# Designing a minibinder against acyl carrier protein

The starting design is a 64-residue helical minibinder set against a mammalian acyl carrier protein.

Target sequence: MLVLEQPAQSRALLDGRIKDRVLYVLKLFDKTDPEKLSVNSHFMKDLGLDSLDQVEMTMAMEDEFVFEIPDTDAEKLMCPQEIVDYMAEKKDVYE

Starting binder sequence: PSDRELLRMLIRYYGERHVAKFGRFIARHGISDAAVFRRAKERFPSVSDDEARRMVALIKAAGQ

Here is the predicted structure of the unmutated complex.
Amino acid sequence: MLVLEQPAQSRALLDGRIKDRVLYVLKLFDKTDPEKLSVNSHFMKDLGLDSLDQVEMTMAMEDEFVFEIPDTDAEKLMCPQEIVDYMAEKKDVYE
Amino acid sequence: PSDRELLRMLIRYYGERHVAKFGRFIARHGISDAAVFRRAKERFPSVSDDEARRMVALIKAAGQ
């Protein structure tokens, strides 16, 4: 059985797949304007989300990745790229 | 609907661990009852004002 794999680029592929999933969840979030969404868009300053939106968005990420994000970590994630980096670090721990 | 039934609605929508997480976040960041009430009405538009206020109390209790 052959699957398309890029073994020399495993971490980069994982980060790319995580980025796609993070952006997918954010595009489904009802308060996110998809035309303003980029990996570096600040949730509150650029996307206009409030604190409760941030909590609900973090919950959606936990559901997508089946992974708990401690409240103290979640409050530090201010743009999609920071979520991507966080998930990449934590997924490496689980293998 | 009883408080138990309202809590069941919250758990069905958010998940049990997420209701508790919501409550802890509210307490940690000092989120006003009015803001939580507005979100409850937004997510559950058919509940009455009294039911939404009871949902706010249930969420806060779950975070303790």

All structures and binding effects here are computed rather than measured.

The binder meets an acidic surface with a hydrophobic patch at target L52, V55 and M59. Its second helix lays H18, F22 and F25 along that patch, while R17, K21, R24 and R28 pair with nearby target carboxylates. Its first helix contributes Y14, and its third brings R39 and R43 to the acidic cluster around target E56.

Each step mutates the incumbent, the best design so far. Mutated positions always belong to the binder.

## Step 1: Position 39

The mutation is R to D at position 39. R39 forms salt bridges with target D50, D53 and E56, rests against L52 and lies near K31.

I'd call this a loser for predicted binding, by a large margin, so the starting design stays. No reliable bound arrangement emerges, probably because aspartate brings repulsion into an acidic cluster.

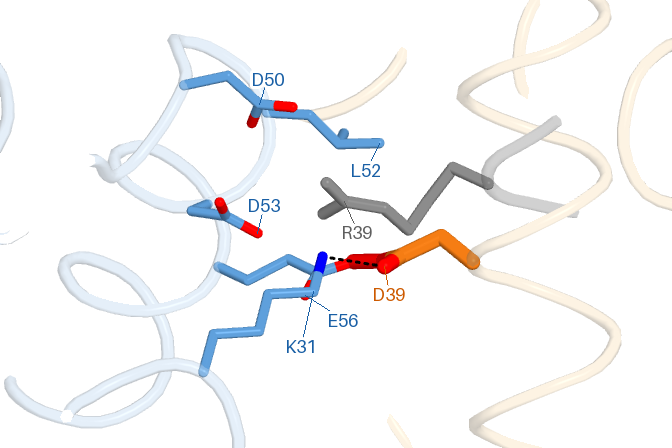
R to D at position 39, with the old side chain gray, the new one orange, and target K31, D50, L52, D53 and E56 blue. These views use one predicted model apiece and draw its polar contacts as dashes; the text follows the consensus of the predictions, so the two can differ.

## Step 2: Positions 22 and 29

This step pairs F to L at position 22 with H to Q at position 29. F22 contacts target L52 and V55, and H29 hydrogen-bonds to target E75.

The variant is predicted to associate more readily and becomes the incumbent. Both new residues only graze those partners, while binder F25 gains contact with target E75. Smaller side chains may let the helix settle differently, but neither mutation can be credited alone.

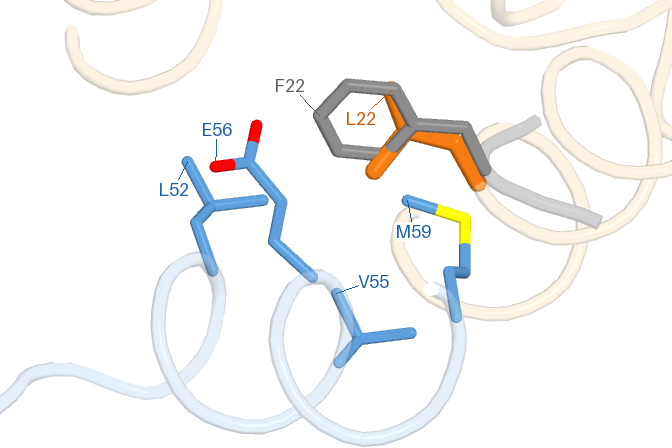
F to L at position 22, near target L52, V55, E56 and M59.

## Step 3: Position 22

Next comes L to Q at position 22, where leucine lightly touches target L52 and V55.

Modelled engagement with the target fades, so L22 stays. Q22 lies against target V55, but binder Y14 and H18 lose their hydrogen bonds to target E56 and E62, respectively. A polar amide probably suits this hydrophobic patch less well.

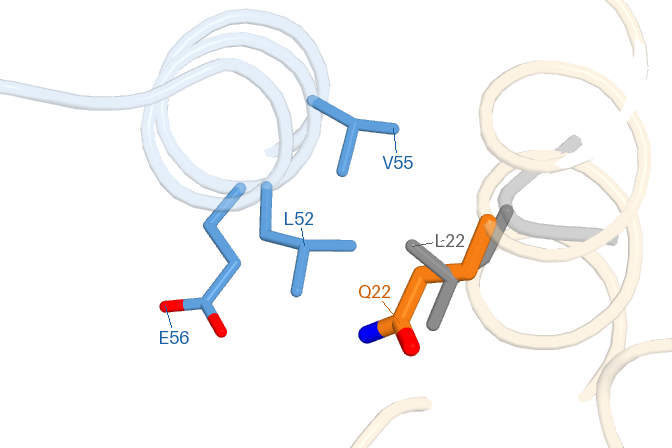
L to Q at position 22, beside target L52, V55 and E56.

## Step 4: Positions 21 and 39

K to R at position 21 accompanies R to Q at position 39. K21 bridges target E62 and D71, touches M59 and hydrogen-bonds to the I69 backbone. R39 pairs with target D50, D53 and E56.

The computed consequence is much worse binding, and both mutations are dropped. The complex has no dependable geometry. Losing the charge at 39 is a plausible cost, though position 21 may also contribute.

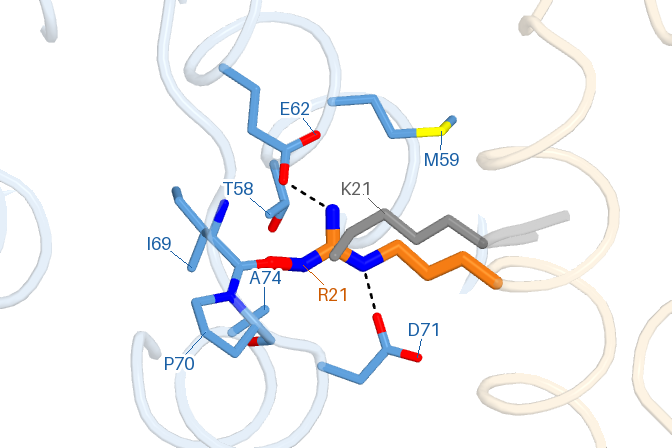
K to R at position 21, among target M59, E62, I69 and D71.

## Step 5: Position 26

The mutation is I to V at position 26, a second-helix site just brushing target L52.

Against the incumbent, this is predicted to make a better binder, and V26 is carried forward. Valine also only brushes target L52, and binder R17 loses its salt bridge to target E62. These contacts do not explain the gain.

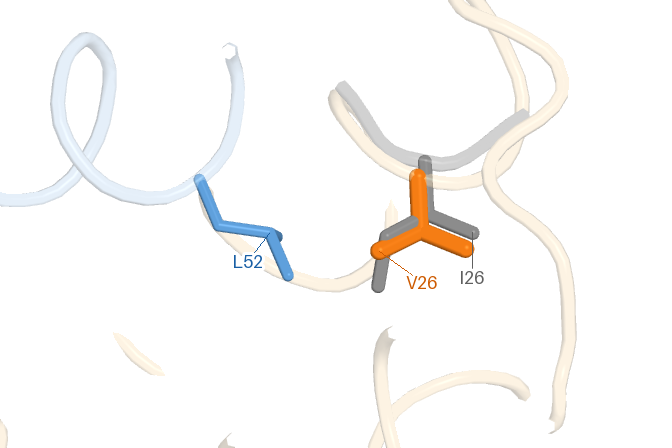
I to V at position 26, next to target L52.

## Step 6: Positions 21 and 22

K to R at position 21 comes with L to F at position 22. K21 engages target E62, D71 and the I69 backbone, while L22 now rests on target M59.

I'd call the pair a heavy loser for predicted binding, and it is discarded. R21 keeps lysine's polar contacts, F22 meets target L52 instead of M59, and binder R24 loses its bridge to target D71. Extra bulk at either site may disturb the fit even with charge conserved.

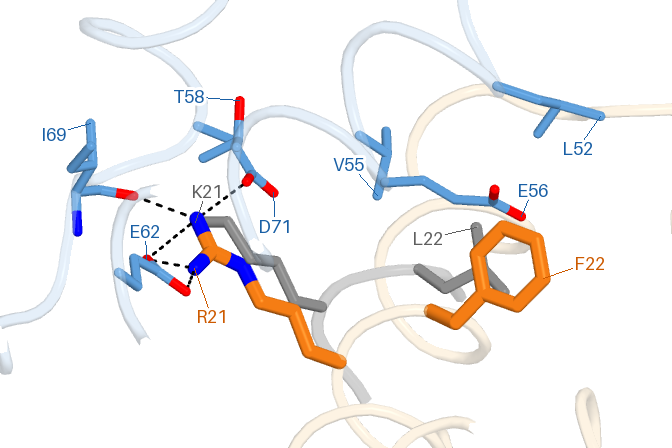
K to R at position 21 and L to F at position 22, with target L52, V55, E62, I69 and D71.

## Step 7: Positions 17 and 21

The mutations are R to K at position 17 and K to G at position 21. R17 pairs with target D63, and K21 with target E62 and D71.

The variant is expected to associate far less readily, so the incumbent stands. Its placement on the target is uncertain. Glycine cannot make lysine's salt bridges and may loosen the helix, but its effect is not separated from that of K17.

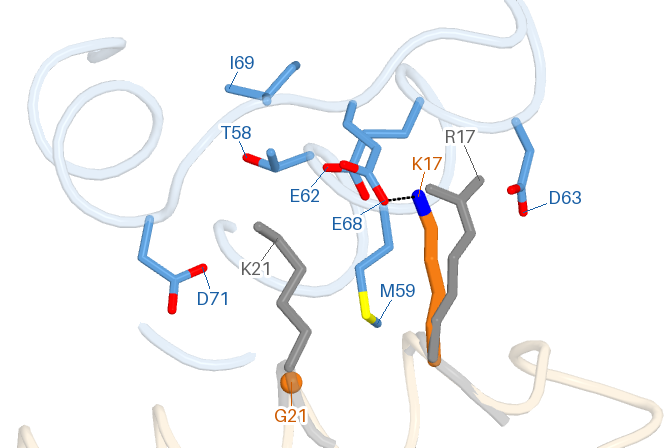
K to G at position 21 and R to K at position 17, near target E62, D63, I69 and D71.

## Step 8: Positions 18 and 31

H to R at position 18 joins I to F at position 31. H18 contacts target M59 and hydrogen-bonds to E62, while loop residue I31 touches target L52.

Predicted engagement fades sharply, and neither mutation is kept. R18 retains target M59 but exchanges E62 for a salt bridge with D63, and F31 covers target S51 and L52. The lost histidine contacts may matter, or either larger side chain may fit awkwardly.

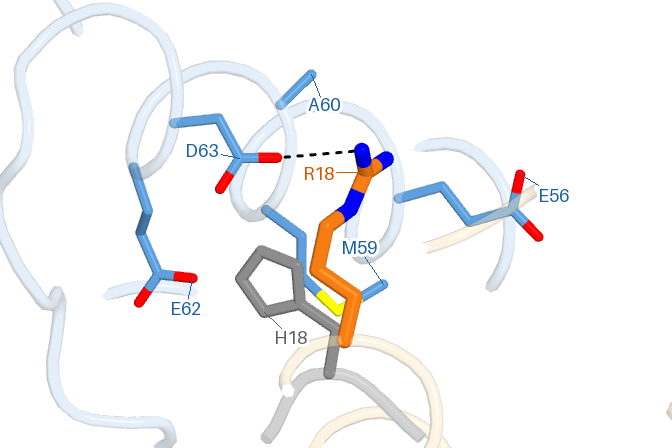
H to R at position 18, with target M59, E62 and D63.

## Step 9: Positions 21 and 29

Here K to P at position 21 is combined with Q to M at position 29. K21 reaches target E62, I69 and D71, and Q29 now hydrogen-bonds to target E75.

As a consequence, modelled binding worsens greatly, leaving the incumbent in place. No convincing complex results. Proline may distort the second helix, and neither new side chain can reproduce the old polar contacts.

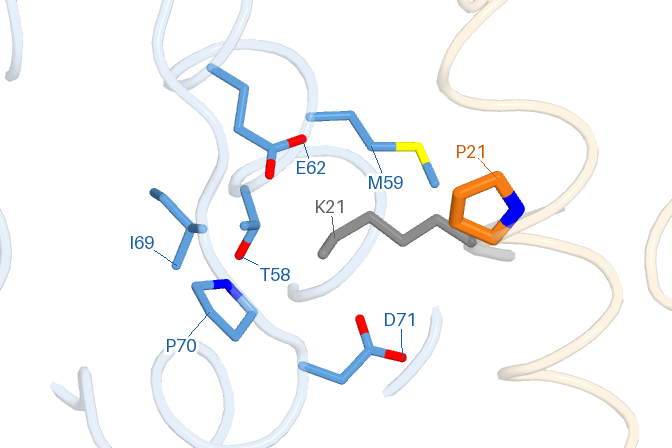
K to P at position 21, facing target E62, I69 and D71.

## Step 10: Positions 21 and 35

This step makes K to R at position 21 and A to F at position 35. K21 bridges target E62 and D71, and A35, on the third helix, scarcely reaches target L52.

Against the incumbent, the pair is predicted to leave a far poorer binder and is set aside. Without a trustworthy bound structure, crowding at either position is only a guess.

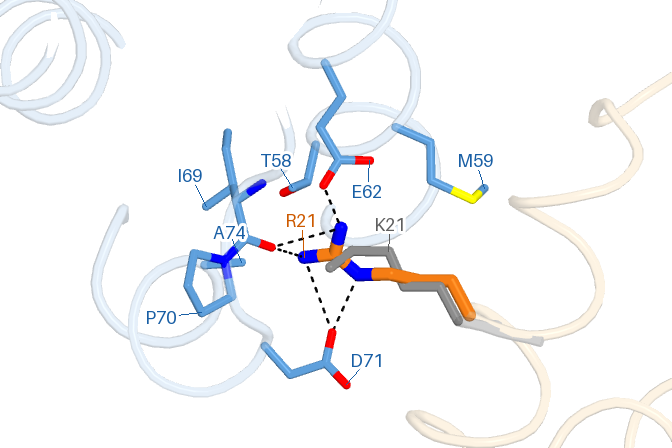
K to R at position 21, beside target T58, E62, I69 and D71.

## Step 11: Position 43

The mutation is R to A at position 43. R43 forms salt bridges with target D30 and E56.

I'd call it a loser for expected binding, so R43 remains. Alanine makes no lasting contact, and binder Y14 also loses its hold on target E56. The arginine may both attract the target and position that glutamate for the tyrosine.

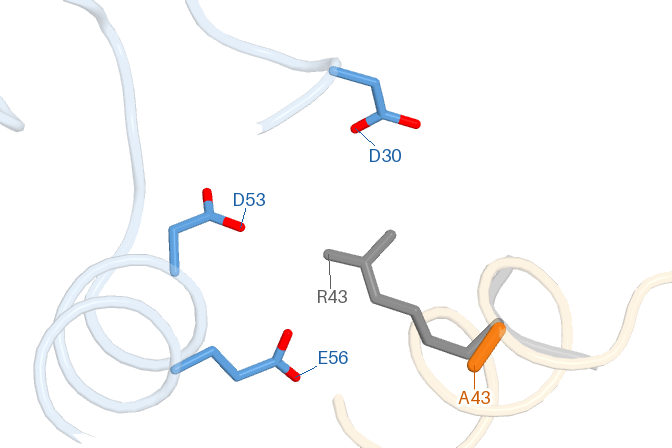
R to A at position 43, near target D30, D53 and E56.

## Step 12: Positions 22 and 28

L to F at position 22 is paired with R to Y at position 28. L22 sits on target M59, and R28 forms a salt bridge with target E75.

This variant is predicted to associate much less readily and is dropped. F22 shifts to target L52 and V55. Y28 hydrogen-bonds to target E75, while binder Q29 loses its own bond there. The missing charge, the bulkier residue at 22, or both could be responsible.

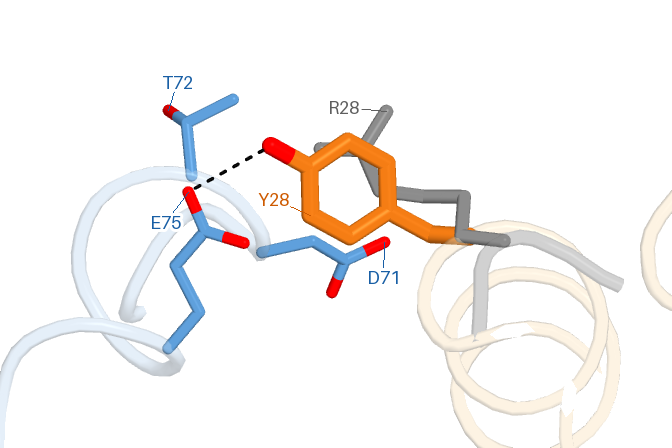
R to Y at position 28, with target D71, T72 and E75.

## Step 13: Position 42

Next is E to R at position 42, where glutamate pairs with target K31.

Computed engagement weakens, so E42 stays. R42 gains a salt bridge to target D30 but presses a positive charge against K31, and binder Y14 loses contact with target M59. Local repulsion seems to count even on a target that is acidic overall.

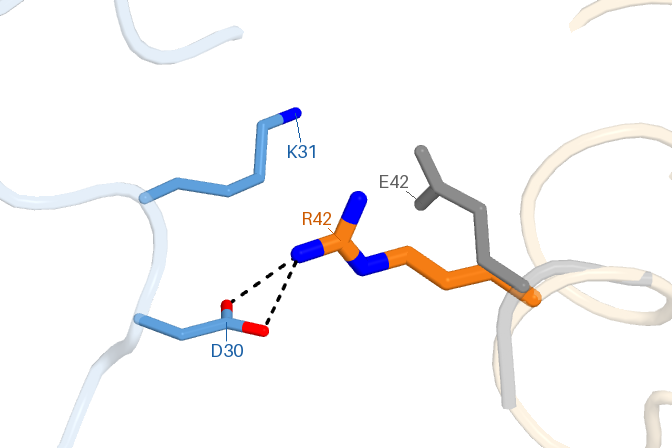
E to R at position 42, beside target D30 and K31.

## Step 14: Positions 14 and 22

Y to K at position 14 comes with L to V at position 22. Both original residues lie against target M59, and Y14 also hydrogen-bonds to target E56.

The predicted consequence is far worse binding, and the incumbent is retained. The variant finds no well-defined placement. Together, the mutations may remove too much hydrophobic cover from target M59.

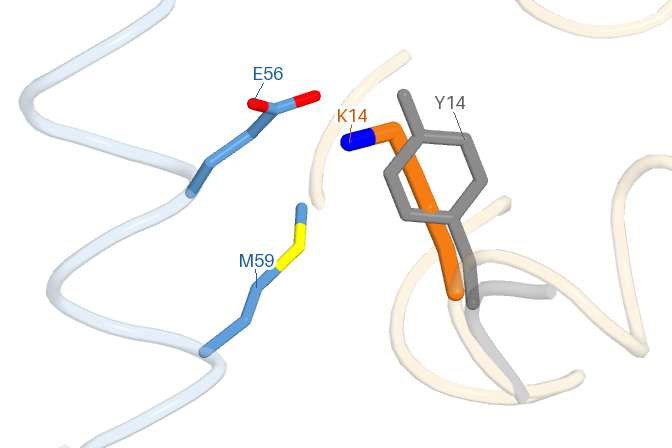
Y to K at position 14, overlaid on the earlier design's pose, with target E56 and M59.

## Step 15: Positions 25 and 42

The mutations are F to Y at position 25 and E to Q at position 42. F25 contacts target S51, V55 and E75, while E42 pairs with target K31.

Relative to the incumbent, the modelled result is a much poorer binder, which is not kept. Y25 lacks the contact with target E75, Q42 only skims target D30 and K31, and binder L22 leaves target M59. Lost packing and the lost salt bridge may both contribute.

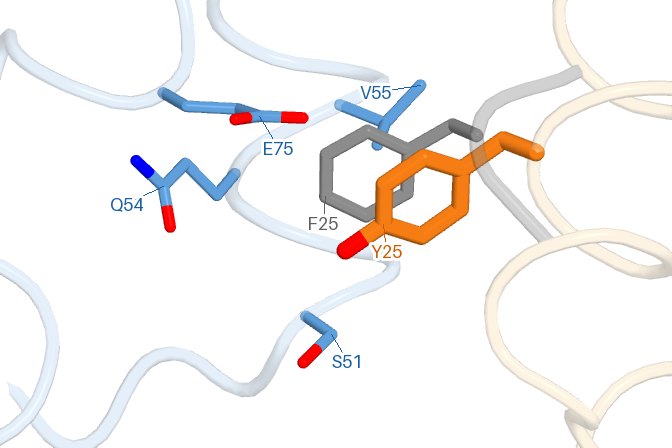
F to Y at position 25, among target S51, Q54, V55 and E75.

## Step 16: Positions 25 and 37

F to W at position 25 accompanies F to V at position 37. F25 touches target S51, V55 and E75, whereas F37, on the third helix, has no consistent target partner.

I'd call this pair a large winner for predicted binding, and it becomes the incumbent. W25 hydrogen-bonds to target S51, including its backbone, and spreads across Q54, V55, D71, A74 and E75. Binder R17 regains target E62, and binder K21 gains target V55. The broad indole and its NH donor plausibly suit this partly polar site. V37 makes no regular contact but could act through the binder's fold, so the credit cannot be divided.

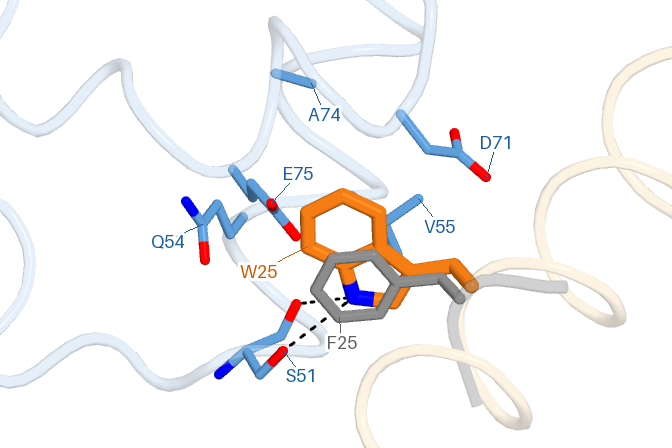
F to W at position 25, with target S51, Q54, V55, D71, A74 and E75.

## Step 17: Positions 24 and 29

R to E at position 24 joins Q to L at position 29. R24 now only grazes target D71, and Q29 hydrogen-bonds to target E75.

The variant is expected to associate far less readily, so the incumbent holds. E24 puts negative charge near target D71, while L29 gives up the hydrogen bond and hardly reaches target S51 and V55. Repulsion and the lost bond are both plausible causes.

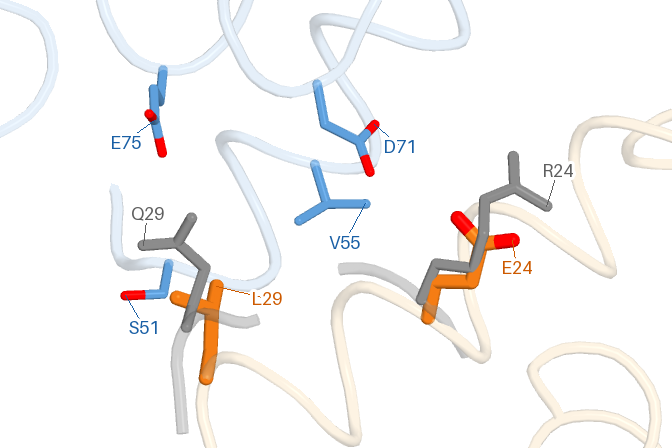
Q to L at position 29 and R to E at position 24, near target S51, V55, D71 and E75.

## The resulting design and what the target wants

The best design comes from step 16 and is predicted to bind far better than the start. It carries L22, W25, V26, Q29 and V37.

Final binder sequence: PSDRELLRMLIRYYGERHVAKLGRWVARQGISDAAVVRRAKERFPSVSDDEARRMVALIKAAGQ

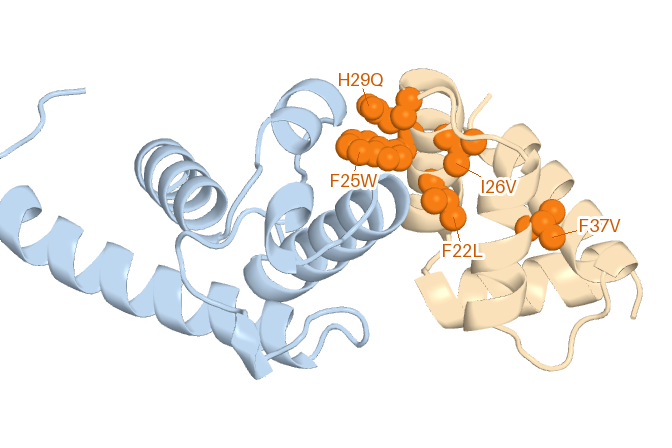
The whole final complex, with the target pale blue, the binder pale orange and side chains that differ from the start as orange spheres.

The predictions favor charges matched to their immediate neighbors. Binder R39 and R43, each supported by a single mutation, serve the cluster of target D30, D50, D53 and E56, while acidic binder E42 answers target K31. Along the second helix, binder R17, K21 and R28 meet target E62, D71 and E75. Every variant replacing K21 is predicted to bind much worse, even with arginine, although each carries a second mutation.

Between these charged regions, the predictions favor hydrophobic packing edged with hydrogen bonds. Binder Y14, H18 and L22 cover target M59, binder I31 rests on target L52, and binder Q29 bonds to target E75. Binder W25 offers a broad ring near target V55 and a donor to target S51, though it is only seen together with binder V37. Valine is preferred to isoleucine at position 26 for reasons that remain unclear.

The predictions argue against an acid at 39, alanine at 43, a positive charge at 42 and a polar amide at 22. More tentatively, the paired mutations discourage phenylalanine or valine at 22, an acid at 24 and nonpolar side chains at 29.